# A nanobody against a bacterial Fido domain-containing protein

The nanobody covers a mostly helical surface of this Fido domain-containing protein. A helix near the N-terminus and another from the middle of the chain present a hydrophobic patch bordered by polar and charged side chains, with the C-terminal tail alongside. All structures and binding outcomes here come from a prediction model, and none is measured experimentally.

Target: MNYLNMNQILAIYYEVIEHTGGAKGIRDVRLLESAIARPQATFTKKDLYPNVFSKAAALGHSIISNHPFIDGNKRTGYMTMRLFLNVNGYDMKAPLQEKYEFVMEIAKGMSKEKSIAKWLKEHSQKIEKTTS

Starting nanobody: QVQLVESGGGLVQAGGSLRLSCVVSGSTSSTLFMGWYRQAPGKQRELVAAIFSRGATIYVDSVKGRFTISKDNAKKTVYLQMNSLKPEDTADYFCNLLRLTGDFTQVWGQGTQVTVSS

Predicted starting complex, target first:
Amino acid sequence: MNYLNMNQILAIYYEVIEHTGGAKGIRDVRLLESAIARPQATFTKKDLYPNVFSKAAALGHSIISNHPFIDGNKRTGYMTMRLFLNVNGYDMKAPLQEKYEFVMEIAKGMSKEKSIAKWLKEHSQKIEKTTS
Amino acid sequence: QVQLVESGGGLVQAGGSLRLSCVVSGSTSSTLFMGWYRQAPGKQRELVAAIFSRGATIYVDSVKGRFTISKDNAKKTVYLQMNSLKPEDTADYFCNLLRLTGDFTQVWGQGTQVTVSS
Repeated sequence: MNYLNMNQILAIYYEVIEHTGGAKGIRDVRLLESAIARPQATFTKKDLYPNVFSKAAALGHSIISNHPFIDGNKRTGYMTMRLFLNVNGYDMKAPLQEKYEFVMEIAKGMSKEKSIAKWLKEHSQKIEKTTS
Repeated sequence: QVQLVESGGGLVQAGGSLRLSCVVSGSTSSTLFMGWYRQAPGKQRELVAAIFSRGATIYVDSVKGRFTISKDNAKKTVYLQMNSLKPEDTADYFCNLLRLTGDFTQVWGQGTQVTVSS
């Protein structure tokens, strides 16, 4: 299992803000540290998030819902989930409208980690080179 | 259109070194990261290393300390320096570019074969 660290998530954030605009900055670094730690969280020595999709869901939900950044939390959280899946051998495949609705449901507090993980599992494929 | 062209693969004895290059043609704007993946016969394609536009890196545990990813923005080139090669590193190596445009657009190269003999 490949995990993302602070520098890698900040790299995503700065690219997002550079392309979309908005106020730069970390609103609360402790919320960002908490988000980064969640995929490896345990209870009674067992992973709370036992698979790639539940780990990605925990990471993305934390960024989107808790707003560790001043701006760009939705897009950063979405891109962070995609990168986490990608570094663990999966690529998200869904129509653009469904991806938008997925992110908006998280941001509105309508989705929790389990439903997010289910959506990710249903809309992700193993990475393979497309033959022409 | 963005295209990726890999080079530098070949046959090498165990313990040897190779340097892979990936040249980007076309626009590199909106690039989140570039990376190297590998696929051995009968195995899943896996990430080996990646480098973000701002210089942060990712390495999988199996190559840490042996492989180094780097880039030259002026040449639009990403390198994979592979040292202390093992037979287990034998695979097709693919360059990948991940863009932030819209919805994480991926671009793949055609691959370069690395064969490590014992």

Numbering is sequential along each chain, without an antibody scheme. Mutations are always in the nanobody, and each design is compared with the baseline, the best design so far.

## CDR3 and CDR2 along the helices

The first design combines p.Leu98Ile and p.Leu100Lys in CDR3. Predicted affinity is essentially unchanged, so the baseline stays. Lys100 trades leucine's packing against target Glu15 and Met79 for a salt bridge to Glu15 and contact with His19, perhaps an even exchange. Neither side chain at 98 makes a lasting contact.

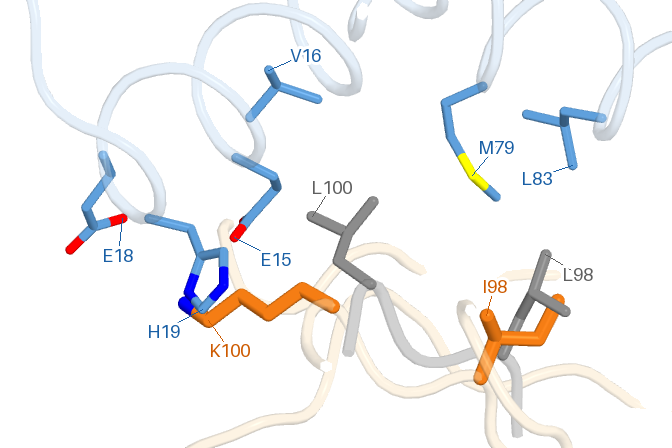
Mutations p.Leu100Lys and p.Leu98Ile near target Glu15, His19 and Met79, with old side chains gray, new ones orange and target residues blue. These views use one predicted model apiece and draw its polar contacts as dashes; some don't hold up in repeat predictions, and the text doesn't count them.

With p.Phe52Tyr in CDR2 and p.Phe104Asn in CDR3, predicted affinity falls. Tyr52 hydrogen-bonds to the backbone of target Gln8 but loses phenylalanine's contact with Leu83. The small, polar Asn104 gives up target Met79 and Arg82. Lost hydrophobic packing at either site could be responsible.

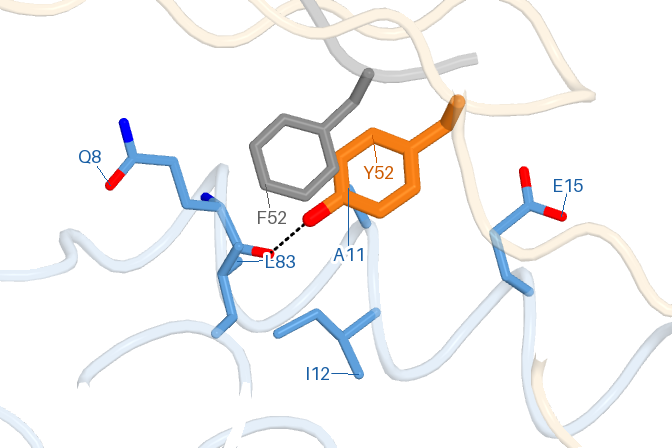
Mutation p.Phe52Tyr beside target Gln8, Ala11, Ile12 and Leu83.

A design carrying p.Phe52His, p.Arg54Lys and p.Phe104Leu is far less likely to bind, by the model. It cannot be placed reliably, so its contacts are unknown. The mutations alter both phenylalanines together with the CDR2 arginine that forms salt bridges to target Glu15 and Glu18.

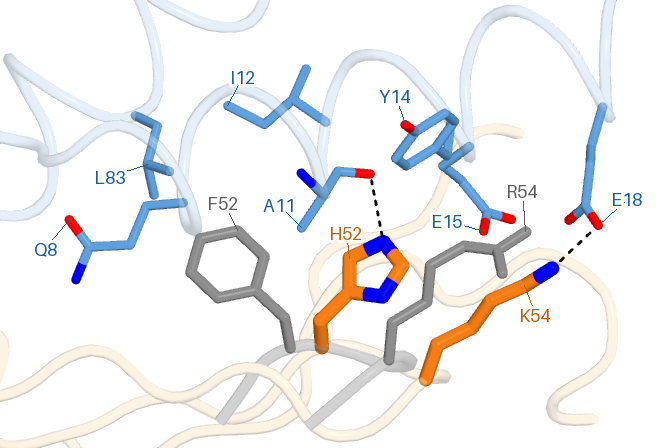
Mutations p.Phe52His and p.Arg54Lys with target Ile12, Glu15, Glu18 and Leu83.

Pairing p.Arg54Trp with p.Gly102Glu makes the modelled interaction much weaker, again without a dependable binding geometry. Tryptophan cannot reproduce the salt bridges of Arg54, and glutamate adds bulk and charge where CDR3 only grazes target Arg75. Either might disrupt the fit.

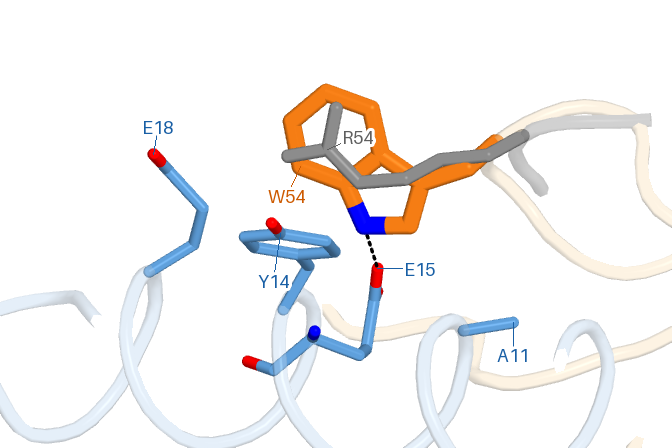
Mutation p.Arg54Trp near target Tyr14, Glu15 and Glu18.

For p.Phe52His with p.Ala56Asp, both in CDR2, predicted affinity is far lower, and the model settles on no clear arrangement. Histidine is more polar than the ring that lies against target Ala11, Ile12 and Leu83, a plausible cost. The new charge near target Asn7 may also contribute.

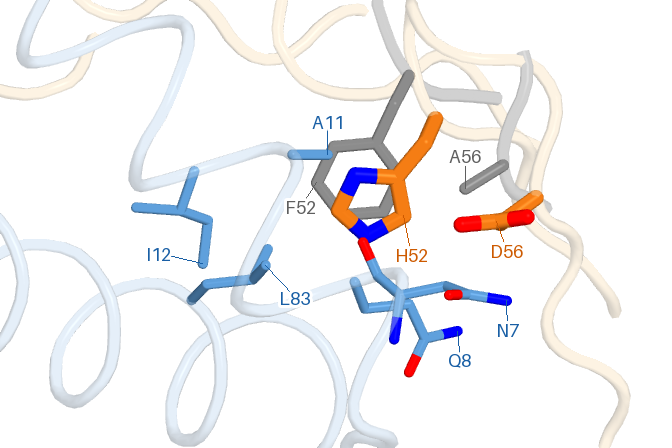
Mutations p.Phe52His and p.Ala56Asp with target Asn7, Gln8, Ile12 and Leu83.

## The CDR3 loop

Introducing p.Gly102Tyr and p.Asp103Trp leaves predicted affinity about level, and neither is kept. Asp103 has a salt bridge to target Lys99 and a backbone hydrogen bond to Arg82. Trp103 instead lies against target Arg75, Tyr78, Leu96, Tyr100 and Val103, while Tyr102 also reaches Arg75 and Leu96. The wider footprint may merely offset the lost polar bonds.

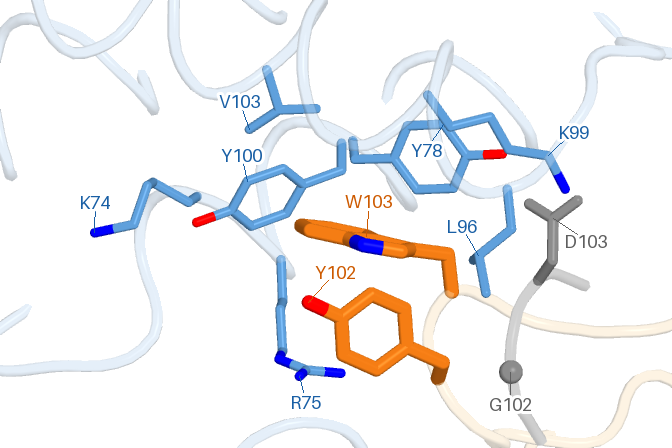
Mutations p.Asp103Trp and p.Gly102Tyr among target Arg75, Tyr78, Leu96 and Lys99.

With p.Leu100Ile and p.Gly102Pro, predicted affinity rises, and both enter the baseline. Ile100 keeps leucine's partners, target Glu15 and Met79, and Pro102 only brushes Arg75, as glycine does. Nanobody Phe104 and Gln106 newly reach target Asn86, although Arg54 loses its salt bridge to Glu15. Proline and a β-branched residue both restrict the backbone, so they may hold the loop in a useful shape.

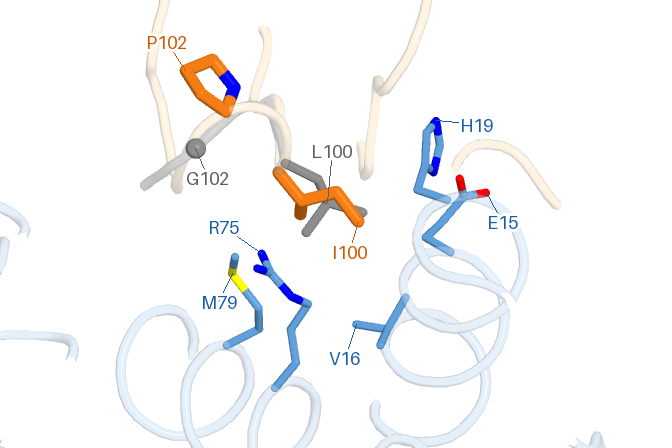
Mutations p.Leu100Ile and p.Gly102Pro near target Glu15, Arg75 and Met79.

The combination of p.Leu98Ile and p.Phe104Trp is superior by the score and becomes the baseline. Trp104 retains target Arg82, Leu83 and Asn86 but lets go of Met79, while Ile98 lightly touches Leu83 and Asn86. The broader ring may cover this part of the helix better, though the contacts alone do not explain the gain.

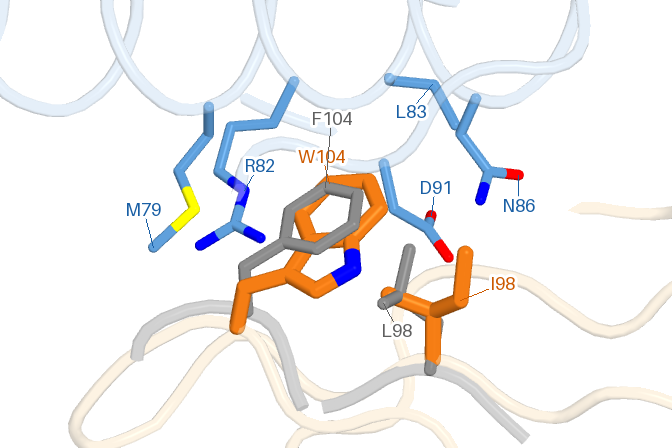
Mutations p.Phe104Trp and p.Leu98Ile beside target Arg82, Leu83 and Asn86.

## Position 103 with CDR1 and CDR2

The modelled interaction gets weaker with p.Arg54His and p.Asp103Tyr. In this baseline, Asp103 hydrogen-bonds to target Tyr78 and pairs with Arg82 and Lys99; tyrosine substitutes packing against Arg75, Tyr78 and Leu96. His54 hydrogen-bonds to target Glu15 and Glu18 but lacks arginine's salt bridge to Glu18. Ion pairs are thus lost at both sites.

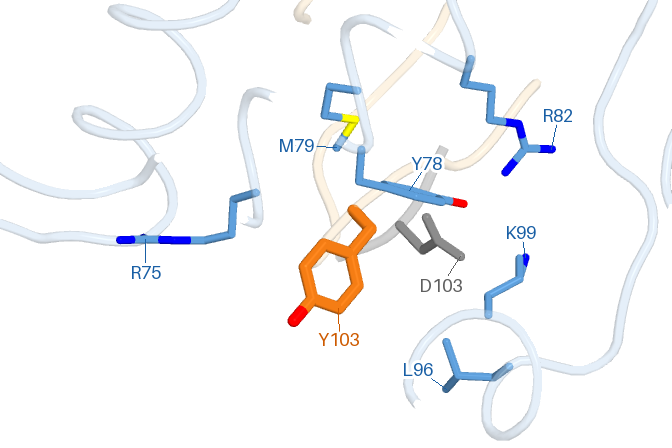
Mutation p.Asp103Tyr with target Arg75, Tyr78, Arg82, Leu96 and Lys99.

Combining p.Ser30Glu in CDR1 with p.Ile58Phe in CDR2 and p.Asp103Tyr lowers predicted affinity. Glu30 touches target His19, and Phe58 adds Asn2 to the existing Gln8 contact, but Tyr103 meets only Leu96. Beyond the missing salt bridges, placing an acid near target Glu15 may be unfavorable.

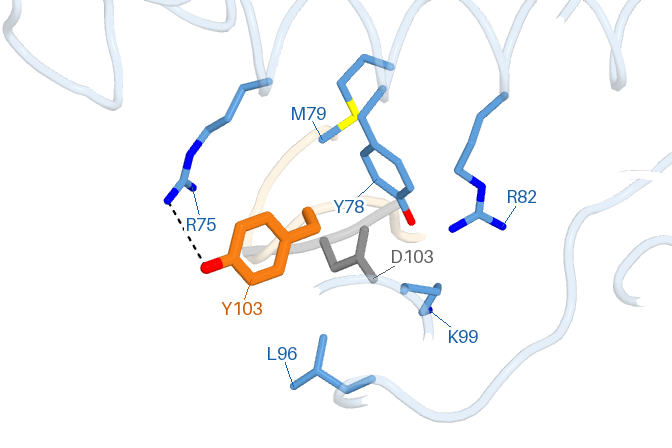
Mutation p.Asp103Tyr near target Tyr78, Arg82, Leu96 and Lys99.

A design with p.Leu32Arg in CDR1 and p.Asp103Tyr is inferior by the score. Leu32 rests against target Ile12 and Glu15, whereas arginine only skims Glu15 and forms no salt bridge. Tyr103 scarcely reaches target Met79. Tyrosine at 103 is common to these three lower-scoring designs, but none tests it alone.

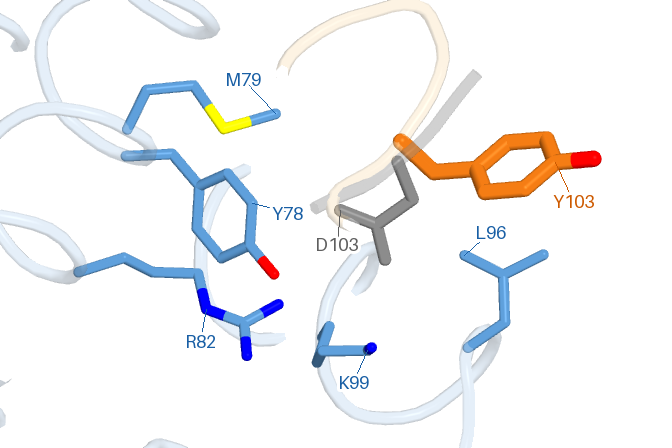
Mutation p.Asp103Tyr with target Tyr78, Met79, Arg82 and Lys99.

## The polar rim

Together, p.Ala56Ser and p.Ile58Leu in CDR2 and p.Gln106Glu in CDR3 raise predicted affinity, and all are carried forward. Ser56 replaces alanine's contact with target Asn7 by a hydrogen bond to Gln8, while position 58 shifts from Gln8 to Asn2. Glu106 keeps the bond to target Asn86 but loses that to Asp91, now a nearby like charge. New hydrogen bonds, including others to target His19 and Asn86, may outweigh that repulsion and the lost salt bridges to Glu18 and Lys99.

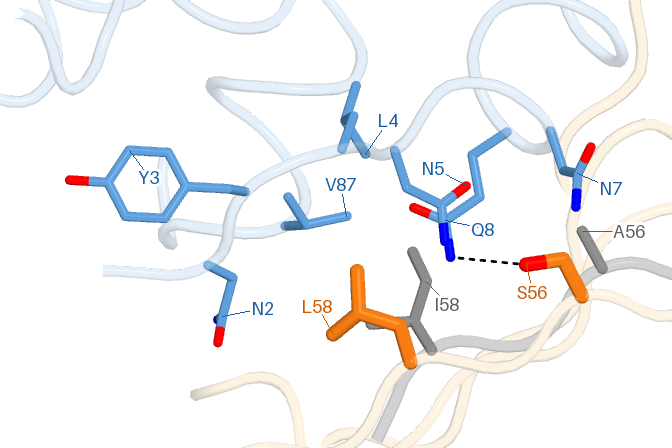
Mutations p.Ile58Leu and p.Ala56Ser near target Asn2, Asn7 and Gln8.

Next come p.Ser30Arg and the reversion p.Glu106Gln. The modelled interaction gets stronger, and this design becomes the baseline. Where serine bonds to target His19, Arg30 forms salt bridges with Glu15 and Glu18 and a hydrogen bond to the Glu15 backbone. Gln106 holds target Asn86 without facing Asp91 with a negative charge. Both mutations improve charge matching, so either could account for the gain.

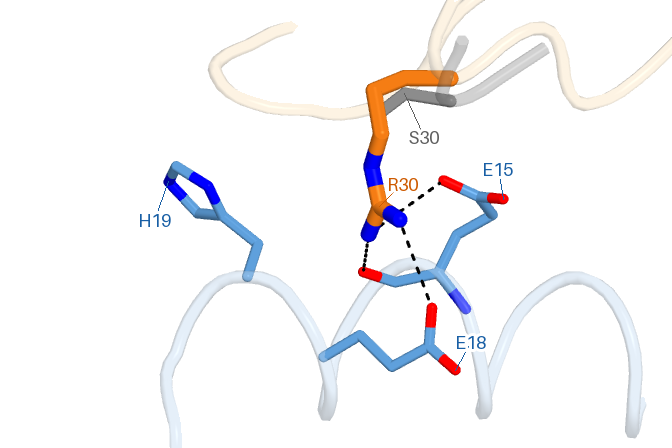
Mutation p.Ser30Arg with target Glu15, Glu18 and His19.

## The hydrophobic patch and its borders

Predicted affinity falls sharply with p.Leu32Tyr and p.Phe52Leu. Leu32 covers target Ala11, Ile12 and Glu15, but tyrosine finds no stable partner. Leu52 keeps target Gln8 while losing Ala11 and Leu83. The pair appears to leave much of the hydrophobic patch uncovered.

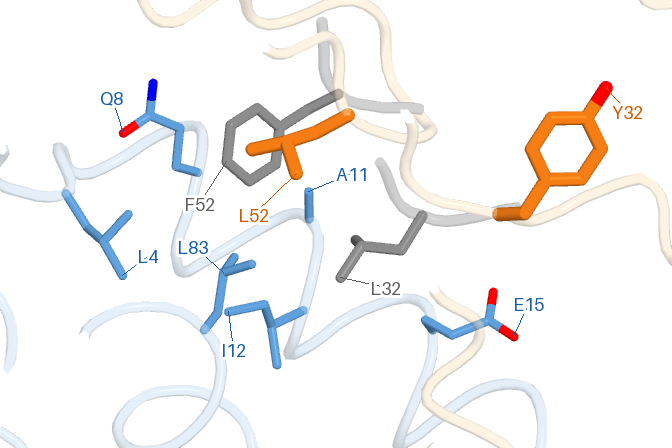
Mutations p.Phe52Leu and p.Leu32Tyr around target Gln8, Ala11, Ile12 and Leu83.

When p.Leu32Tyr accompanies p.Phe33Ile in CDR1, the design is much less likely to bind, by the model. Tyr32 is again disengaged, suggesting that the ring does not fit leucine's site. Ile33 reaches target Leu83 but no longer Val87, and nanobody Arg30 loses its salt bridge to Glu15.

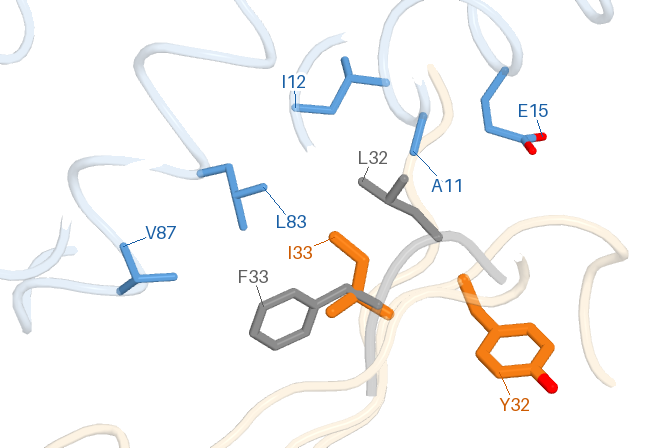
Mutations p.Leu32Tyr and p.Phe33Ile near target Ile12, Glu15, Leu83 and Val87.

The pair p.Ser56Asp and p.Ile98Phe is markedly inferior by the score, despite added local contact. Asp56 keeps the hydrogen bond to target Gln8 and also meets Asn7, while Phe98 presses more closely on Leu83 and Asn86. However, nanobody Leu32, Phe33 and Tyr37 each lose an interaction, so the larger ring or the new charge may unseat the surrounding interface.

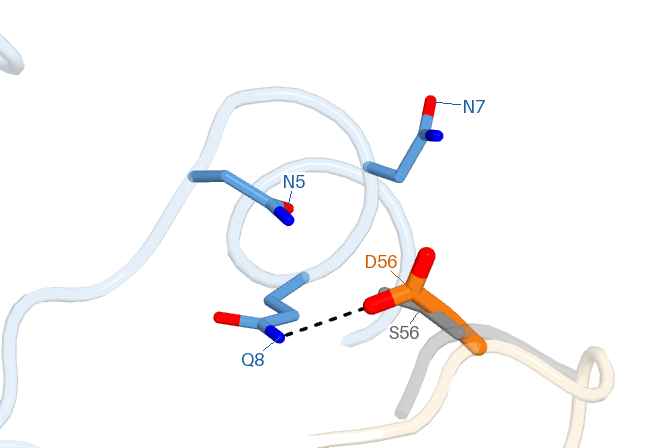
Mutation p.Ser56Asp beside target Asn5, Asn7 and Gln8.

With p.Phe52Met and p.Ile98Val, predicted affinity is much lower. Met52 retains target Ala11 and Leu83 but not Gln8, and the shorter Val98 loses isoleucine's light contacts. Nanobody Leu32 and Arg54 also come away from target Ala11, and Phe33 from Val87, which suggests looser packing across the patch.

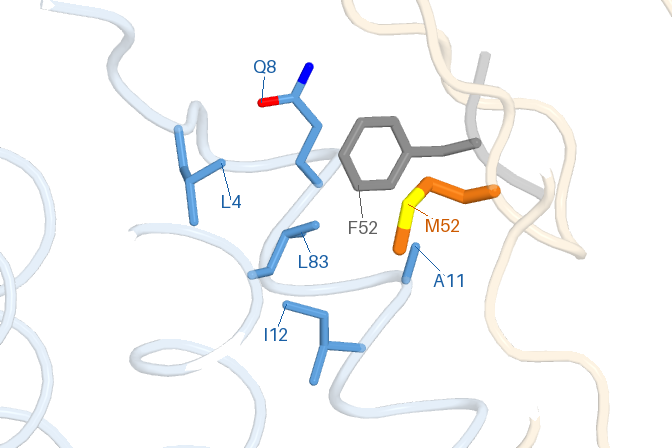
Mutation p.Phe52Met with target Gln8, Ala11, Ile12 and Leu83.

Applying p.Ile100His and p.Asp103Trp weakens the modelled interaction. His100 keeps target Met79 but exchanges Ile12 and Glu15 for Val16, and the salt bridge from nanobody Arg30 to Glu15 disappears. Trp103 meets target Arg75 and Tyr78, where aspartate now makes little contact. That added packing apparently fails to make up for the losses around Glu15.

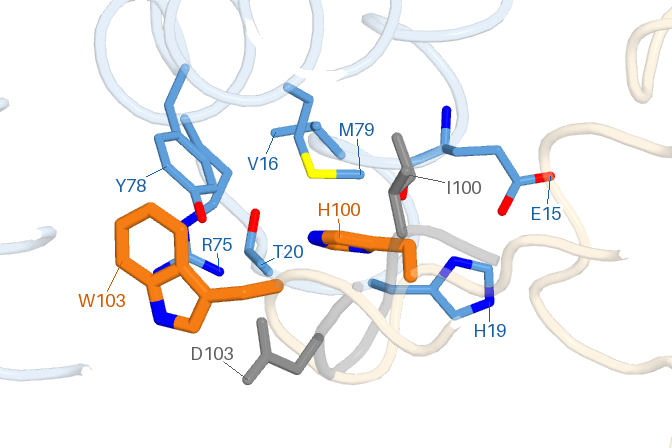
Mutations p.Ile100His and p.Asp103Trp near target Glu15, Val16, Arg75, Tyr78 and Met79.

## What the target wants from a binder

The best design overall is the baseline established by p.Ser30Arg and p.Glu106Gln. It also carries p.Ala56Ser, p.Ile58Leu, p.Leu98Ile, p.Leu100Ile, p.Gly102Pro and p.Phe104Trp. Its predicted affinity is far higher than the starting nanobody's, and its interface is modelled with confidence.

Final nanobody: QVQLVESGGGLVQAGGSLRLSCVVSGSTSRTLFMGWYRQAPGKQRELVAAIFSRGSTLYVDSVKGRFTISKDNAKKTVYLQMNSLKPEDTADYFCNLIRITPDWTQVWGQGTQVTVSS

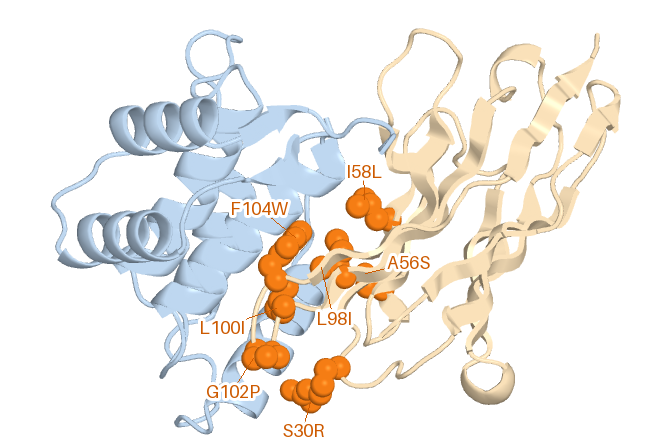
The final complex, with the target pale blue, the nanobody pale orange and side chains that differ from the start as orange spheres.

Because mutations are tested in groups, individual preferences are inferences. The predictions favor close hydrophobic cover of target Ala11, Ile12, Met79, Leu83 and Val87, supplied by nanobody Leu32, Phe33, Phe52 and Ile100. In CDR3 they also favor isoleucine at 98, proline at 102 and a large aromatic at 104 against target Arg82 and Asn86.

At the rim, they favor arginine at 30 facing target Glu15 and Glu18, a small neutral hydrogen-bonding residue at 56 for Gln8, and glutamine at 106 for Asn86. Nanobody Arg54 ends up against target Ala11 and Tyr14, and no design replacing it scores as well as its baseline. In the unchanged framework, Tyr37 bonds to target Asn86, while Arg45, Phe94 and Trp108 support the C-terminal tail.

The predictions argue against replacing Phe52 or Leu32, placing aspartate at 56, or moving to phenylalanine or valine at 98. Aromatics at 103 bring no predicted gain in any combination tried, even when they touch more of the target.